Designing a nanobody against a four helix bundle protein

The target is a four helix bundle protein from Candidatus Woesebacteria, possibly a single domain of it: MSSSFGGIPRSLERGGCHKITKKFPKDELYGVISQLRRASSSVPANIVEGFYRHSTKELINFLFNARGSTGEVIYFLLLSKDLGYIDQERYIKMREKCELLAMSINALINSLNKK

The starting nanobody, numbered sequentially along its chain, is: QVQLVESGGGSAQPGGSLRLSCAVSGSTSNILFAGWFRQAPGKQRELVARIIREDGATNYADSVKGRFTISRDNGWNTVYLQSNSLKPEDSAVYYCNVVTAYDGFWYLEAYWGQGTQVTVSS

Here is the predicted structure of the unmutated complex.
């Protein structure tokens, strides 16, 4: 479904990083742009990989990896703000989205560990 | 939002069969995966079977391979677990699970049913 939600712009696809990096200087193509896009793509890649595994333990390990990649996204967003490529308001919005994603991943891990 | 209700549990003799159903209500278009988990008293919840929306691939716990089959209808409104050749070790509460994704997989939501009991006589 094409999502034209009032609160979730399409430009935030692939963890929201693809759109914002289009405005970064071209000499960052193999630097900050590449790293931010790699980290943001790694989040769903790990989640999907985990769901192709047949044990709960393997699934949880991939969910931990996805959570780690979410932290990497936060780091490169902070770097992008410090270098002046995004402003503080954009950084805070994106960081909060990453924190919500990490909370969702944690909730899934916890539900898989219930006794 | 998605809501899940399991049915089809109950008692079986060793070697018997049960067909579990999971009614999925709400928006199903963003489902990535559906699966069945089970939990026996004092044990962790473990994967039984999972089916991937994109390619229909299935995955099974080693303990149920060849005995259990996961499936779904074309609209993903019902997810099934056909449980054959049941053993006492299969006794557990069985939970349906659905994971949805939005915004390029940046918003993930896991849904669980309330569970249905399967009891196989020892």
């Amino acid at each position: 479904m094409s999502s034209s939600f009032g609160g979730i712009p399409r430009s935030l696809e692939r963890g929201g990083c693809h759109k914002i990096t289009k405005k970064f200087p071209k000499d960052e193509l193999y630097g900050v742009i590449s790293q931010l896009r790699r980290a943001s793509s790694s989040v769903p890649a790990n989640i999907v990989e985990g769901f192709y595994r047949h044990s709960t333990k393997e699934l949880i390990n991939f969910l931990f990896n996805a959570r780690g990649s979410t932290g990497e996204v936060i780091y490169f967003l902070l770097l992008s703000k410090d270098l002046g490529y995004i402003d503080q308001e954009r950084y805070i919005k994106m960081r909060e989205k990453c924190e919500l994603l990490a909370m969702s991943i944690n909730a899934l891990i916890n539900s898989l560990n219930k006794k | 939002q998605v809501q899940l209700v399991e049915s089809g549990g109950g008692s079986a003799q060793p070697g018997g069969s049960l067909r579990l159903s999971c009614a999925v209500s709400g928006s199903t278009s963003n489902i990535l995966f559906a699966g069945w988990f089970r939990q026996a008293p004092g044990k962790q919840r473990e994967l039984v079977a999972r089916i991937i929306r994109e390619d229909g691939a299935t995955n099974y716990a080693d303990s149920v391979k060849g005995r259990f089959t996961i499936s779904r209808d074309n609209g993903w409104n019902t997810v099934y677990l056909q449980s054959n050749s049941l053993k006492p070790e299969d006794s557990a509460v069985y939970y349906c699970n659905v994971v949805t994704a939005y915004d390029g997989f940046w918003y993930l939501e896991a849904y669980w049913g309330q569970g249905t009991q399967v009891t196989v006589s020892s």

All structures and binding effects described here come from computation rather than measurement.

The first mutant, W106→K, weakens the modelled interaction. In the starting design this CDR3 tryptophan lies against the target's G15, K97 and C98 and hydrogen-bonds to the G15 backbone. With lysine, no reliable binding arrangement emerges. A broad ring has probably been serving as an anchor, and its replacement also brings a positive charge near the target's K97.

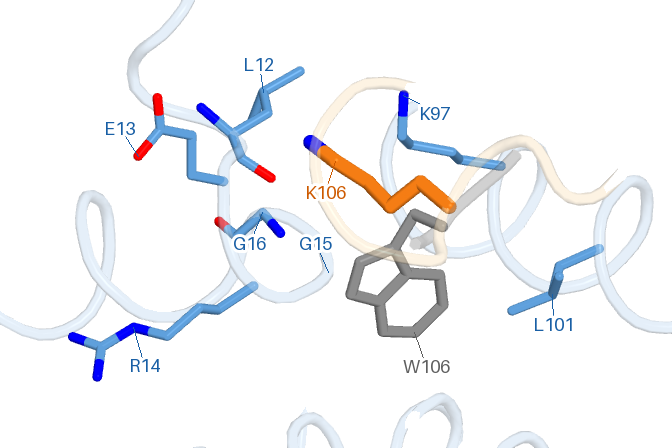
W106→K near target G15, K97 and L101, with the old side chain gray, the new one orange and target residues blue. Here and below, any dashes link polar atoms that lie close in one sampled model; the description keeps to bonds found in a majority of the models.

With N97→G/L108→G, both in CDR3, the predicted interaction is again weaker. The binder's N97 has no consistent target partner, but its L108 covers the target's I47 and L101. The mutant cannot be placed with confidence. Lost hydrophobic contact is a likely cause, though two glycines may also loosen the loop.

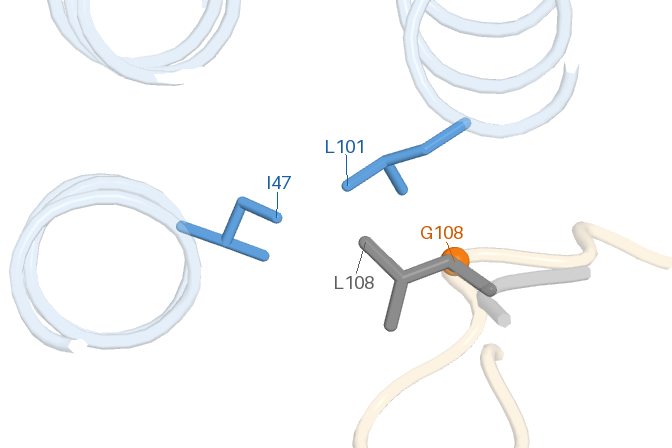
L108→G beside target I47 and L101, overlaid on the earlier pose.

A57→S/Y107→L leaves the modelled interaction essentially unchanged. In CDR2, serine grazes the target's Y52 just as alanine does, while in CDR3 leucine gives up a marginal contact with target S104. A backbone hydrogen bond from binder R45 to target K114 and a salt bridge from binder D103 to target K97 also disappear, suggesting that neither is indispensable. The starting sequence remains the working design.

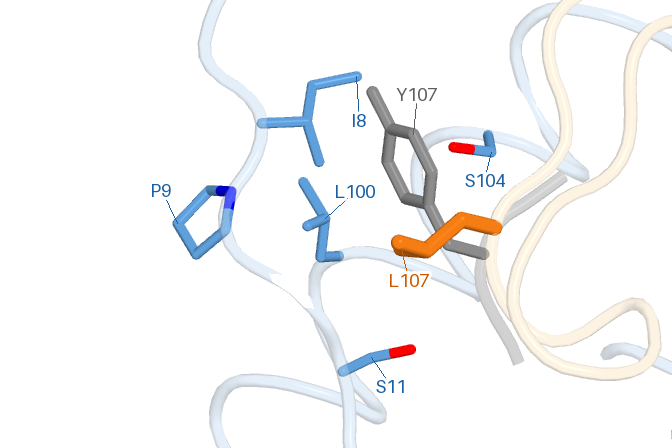
Y107→L with target L100 and S104.

The CDR3 mutant V99→A/D103→M interacts more weakly in the model. V99 rests on the target's F51, which the shorter alanine would reach less easily, and methionine cannot reproduce the charge pairing of D103 with target K97. The mutant's position is uncertain, and the two effects cannot be separated.

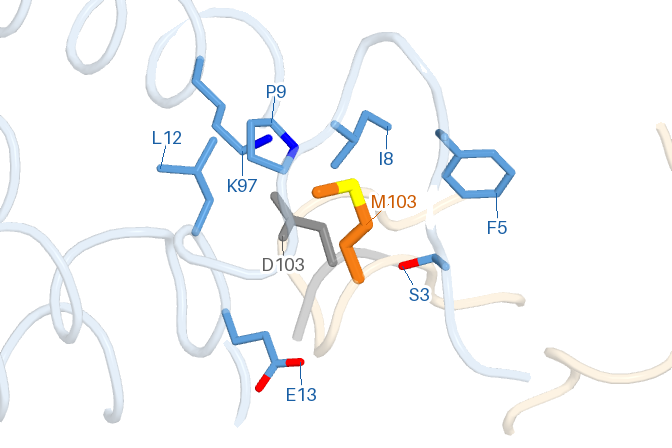
D103→M near target L12, E13 and K97, overlaid on the earlier pose.

G104→I/Y107→N also lowers the predicted strength of the interaction. These CDR3 residues only brush the target, G104 at R14 and G15 and Y107 at S104, so their contacts do little to explain why no dependable complex results. Glycine may permit a backbone turn or close approach that branched isoleucine hinders.

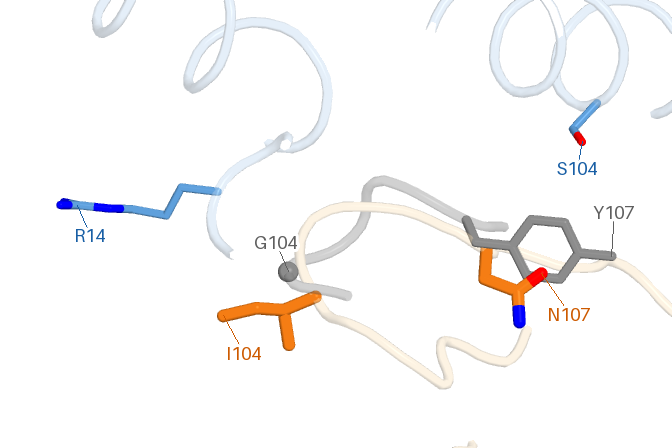
G104→I/Y107→N with target R14 and S104, overlaid on the earlier pose.

For N59→D/Y107→F, the computed interaction gets weaker. N59, in CDR2, hydrogen-bonds to the backbone of target Y52 and lies against H54. Aspartate has a similar shape but is charged and cannot donate a side-chain hydrogen bond, which may be why the mutant finds no clear placement. Removal of the Y107 hydroxyl could contribute too.

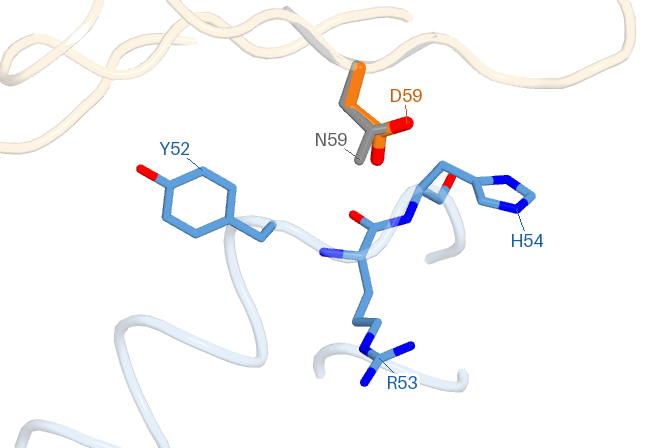
N59→D near target Y52, R53 and H54, overlaid on the earlier pose.

R50→I/N97→F makes the modelled interaction weaker. The CDR2 arginine lies on the target's F51 and hydrogen-bonds to the backbone of F51 and R53. Isoleucine has neither its length nor its polar tip, and phenylalanine adds bulk at a CDR3 position with no regular target contact. Either edit could account for the poorly defined complex.

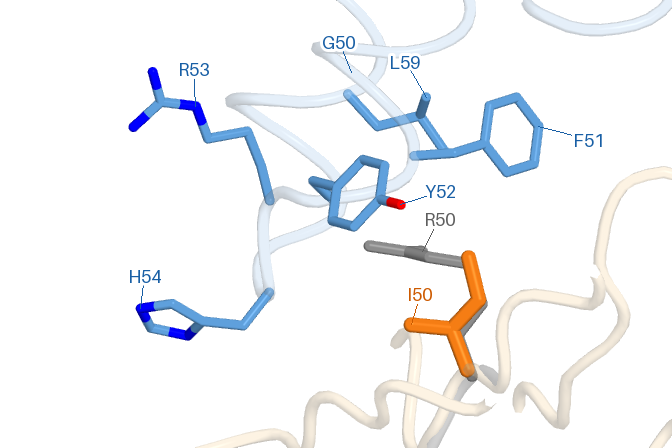
R50→I beside target F51, R53 and L59, overlaid on the earlier pose.

The neighbouring CDR3 edits G104→F/F105→S weaken the predicted interaction. Together they shift an aromatic ring one place along the loop, taking it from the position that contacts target P44 to one where glycine skims R14 and G15. No convincing arrangement is found, perhaps because the ring crowds its new site while serine leaves the old one uncovered.

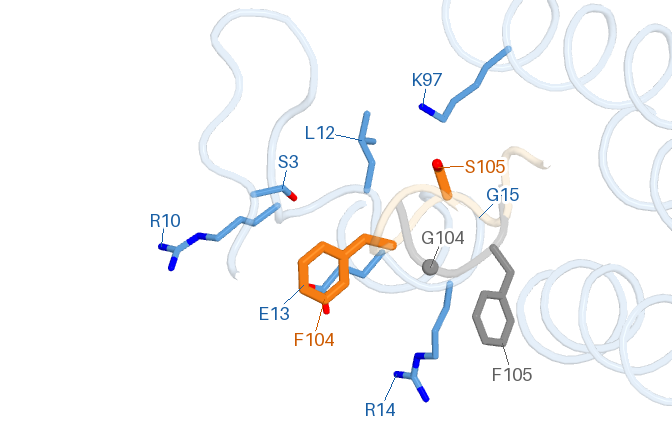
G104→F/F105→S near target L12, R14 and G15, overlaid on the earlier pose.

R50→L on its own gives a weaker modelled interaction. The arginine's contacts with target F51 and R53 give way to a complex that cannot be reliably located. Because this is a single edit, it shows that position 50 matters. Hydrophobicity alone is apparently insufficient, and leucine may lack the necessary reach, flat surface or polar end.

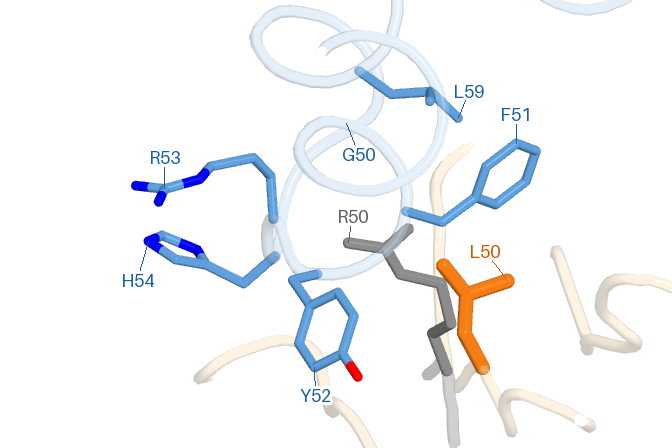
R50→L beside target F51, R53 and L59.

With F33→V/F105→M, the modelled interaction becomes much stronger. In CDR1, F33 contacts target V48 and F51, whereas valine keeps only F51. In CDR3, methionine preserves the contact with target P44 and takes over V48. Binder L32 also settles onto F51, and N59 gains a hydrogen bond to the F51 backbone and contact with Y52. A smaller residue paired with a flexible one seems to let the surfaces fit more closely, although neither can be credited alone. This mutant becomes the working design.

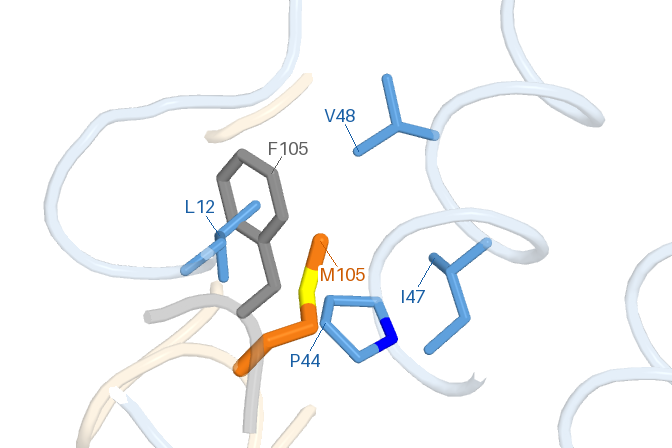
F105→M among target P44, I47 and V48.

L32→K/E54→Y makes no appreciable difference to the predicted interaction. The CDR1 lysine loses leucine's contact with target F51 and only grazes F5. In CDR2, E54 touches target G7 and hydrogen-bonds to the I8 backbone, while tyrosine merely brushes Y52. Binder N59 and W106 also lose contact with target Y52 and V73, respectively. These losses seem tolerable, but the edits are not kept.

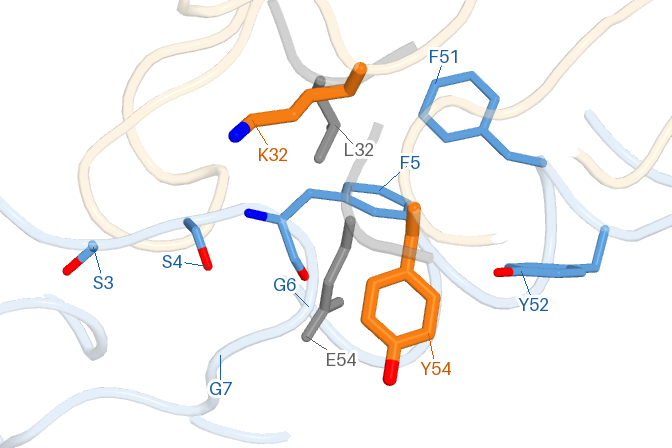
L32→K/E54→Y with target F5, G7, F51 and Y52.

The modelled interaction weakens sharply with I52→A/D103→P. I52, in CDR2, sits against both F51 and Y52 of the target, and alanine would leave much of that aromatic surface bare. Proline removes the salt bridge to target K97 and constrains the CDR3 backbone. Both are plausible reasons why the mutant has no well-defined place on the target.

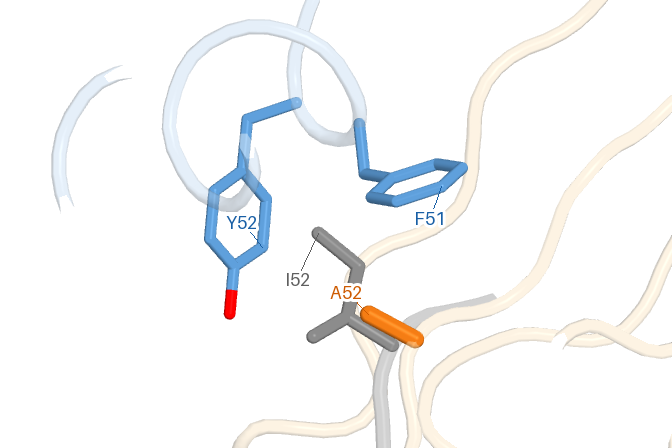
I52→A beside target F51 and Y52.

R50→Y strengthens the modelled interaction. Tyrosine gives up the arginine's backbone hydrogen bonds, but keeps the contact with target F51 and extends to L59. In the framework, binder R45 gains a backbone hydrogen bond to target T56 and L47 meets S55, while CDR3's W106 loses V73. Since leucine is unfavorable here, the inference is that a long, flat side chain suits this hydrophobic patch, with or without those hydrogen bonds. Y50 joins the working design.

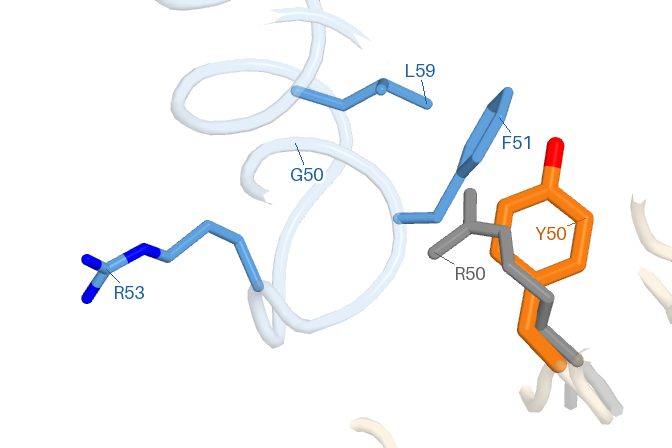
R50→Y with target F51, R53 and L59.

Y50→L/L108→D leaves the predicted interaction far weaker. Position 50 loses the ring that spans target F51 and L59. Binder L108, which contacts target I47 and forms a backbone hydrogen bond to S104, becomes a charged residue facing a nonpolar surface. The mutant's placement is unresolved. Leucine at 50 is already unfavorable in the starting design, so the aspartate's share of the loss is unclear.

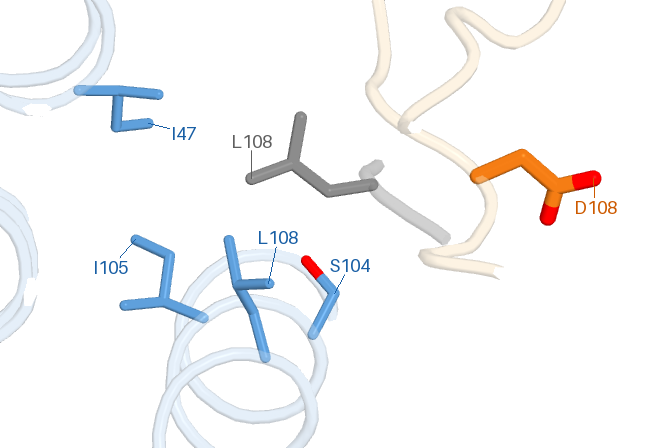
L108→D near target I47, S104 and I105, overlaid on the earlier pose.

Y50→D/A110→S produces a large weakening of the computed interaction. The nanobody adopts a different pose, in which D50 hydrogen-bonds to target S111 instead of covering F51 and L59. In CDR3, A110 only skims target L108 and S111, whereas S110 contacts L101 and hydrogen-bonds to S104. A short, charged residue probably fits the original patch poorly, and new hydrogen bonds elsewhere do not compensate.

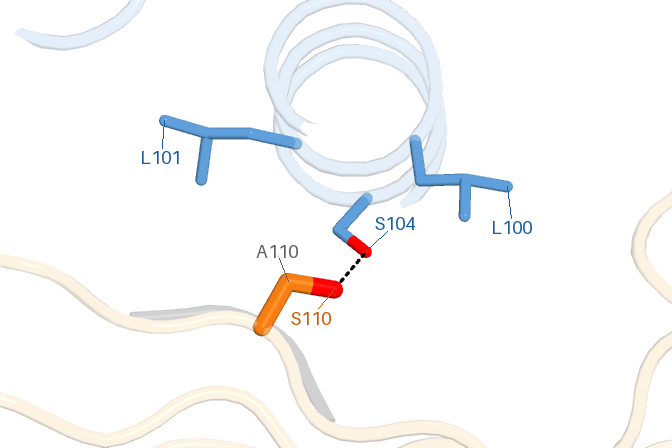
A110→S near target L100, L101 and S104, with the earlier binder overlaid on the new pose.

With L32→I/A110→S, the modelled interaction gets stronger. The CDR1 isoleucine retains target F51 and adds F5, bridging two aromatic rings. Serine, like alanine, makes only glancing contact with target L108 and S111. The contacts point to I32 as the likelier contributor, though it is not tested alone. Both edits are kept, and their success with Y50 in place suggests that D50 is the main liability in the preceding mutant.

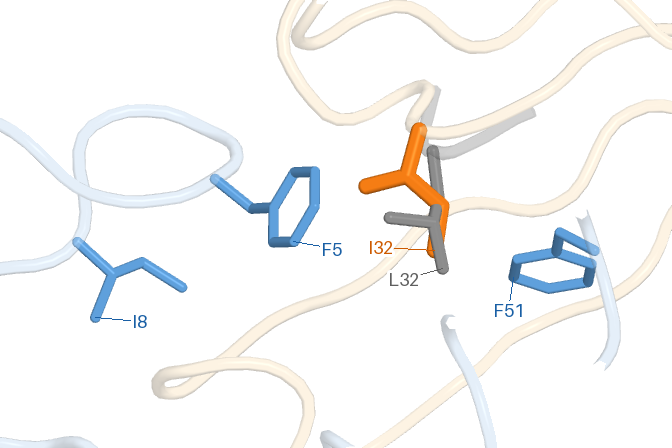
L32→I with target F5, I8 and F51.

The best design overall carries L32→I/F33→V/R50→Y/F105→M/A110→S. Its interface is confidently modelled, and its predicted interaction is much stronger than that of the starting nanobody. Its sequence is: QVQLVESGGGSAQPGGSLRLSCAVSGSTSNIIVAGWFRQAPGKQRELVAYIIREDGATNYADSVKGRFTISRDNGWNTVYLQSNSLKPEDSAVYYCNVVTAYDGMWYLESYWGQGTQVTVSS

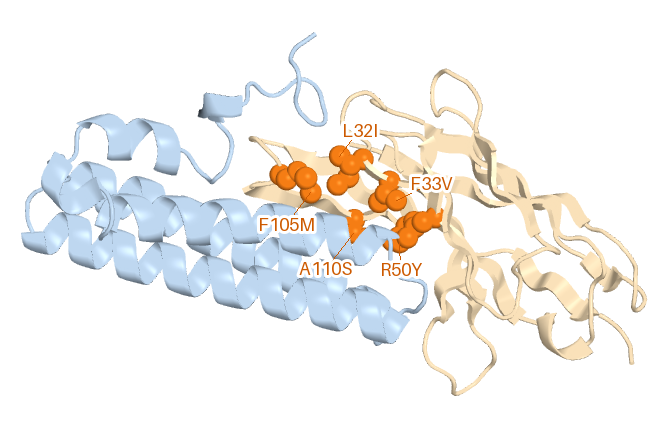
The final complex, with the target pale blue, the binder pale orange and side chains that differ from the start shown as orange spheres.

For this target, the predictions favor a close hydrophobic fit around F51, supplied by binder I32, V33, Y50, I52 and V99. Position 50 does best with a long, flat ring that also reaches target L59. A branched nonpolar residue at 32 and a small one at 33 work well alongside flexible M105, which covers target P44, I47 and V48. In CDR3, the predictions also favor the large aromatic W106, lodged among target residues including G15, V43, K97, C98 and L101, and a nonpolar residue at 108 against target I47.

Polar and framework contacts complete the modelled interface. Binder N59 hydrogen-bonds to the target backbone at F51 and R53, D55 hydrogen-bonds to target Y52, and D103 pairs with target K97. Framework F37 and W112 meet target L112.

The clearest substitutions to avoid, according to single edits, are lysine at 106 and leucine at 50. Paired edits argue more tentatively against aspartate at 50, 59 or 108, isoleucine at 50, bulk at 104, proline or methionine at 103, and shrinking the side chains at 52, 99 or 108, or replacing 105 with serine.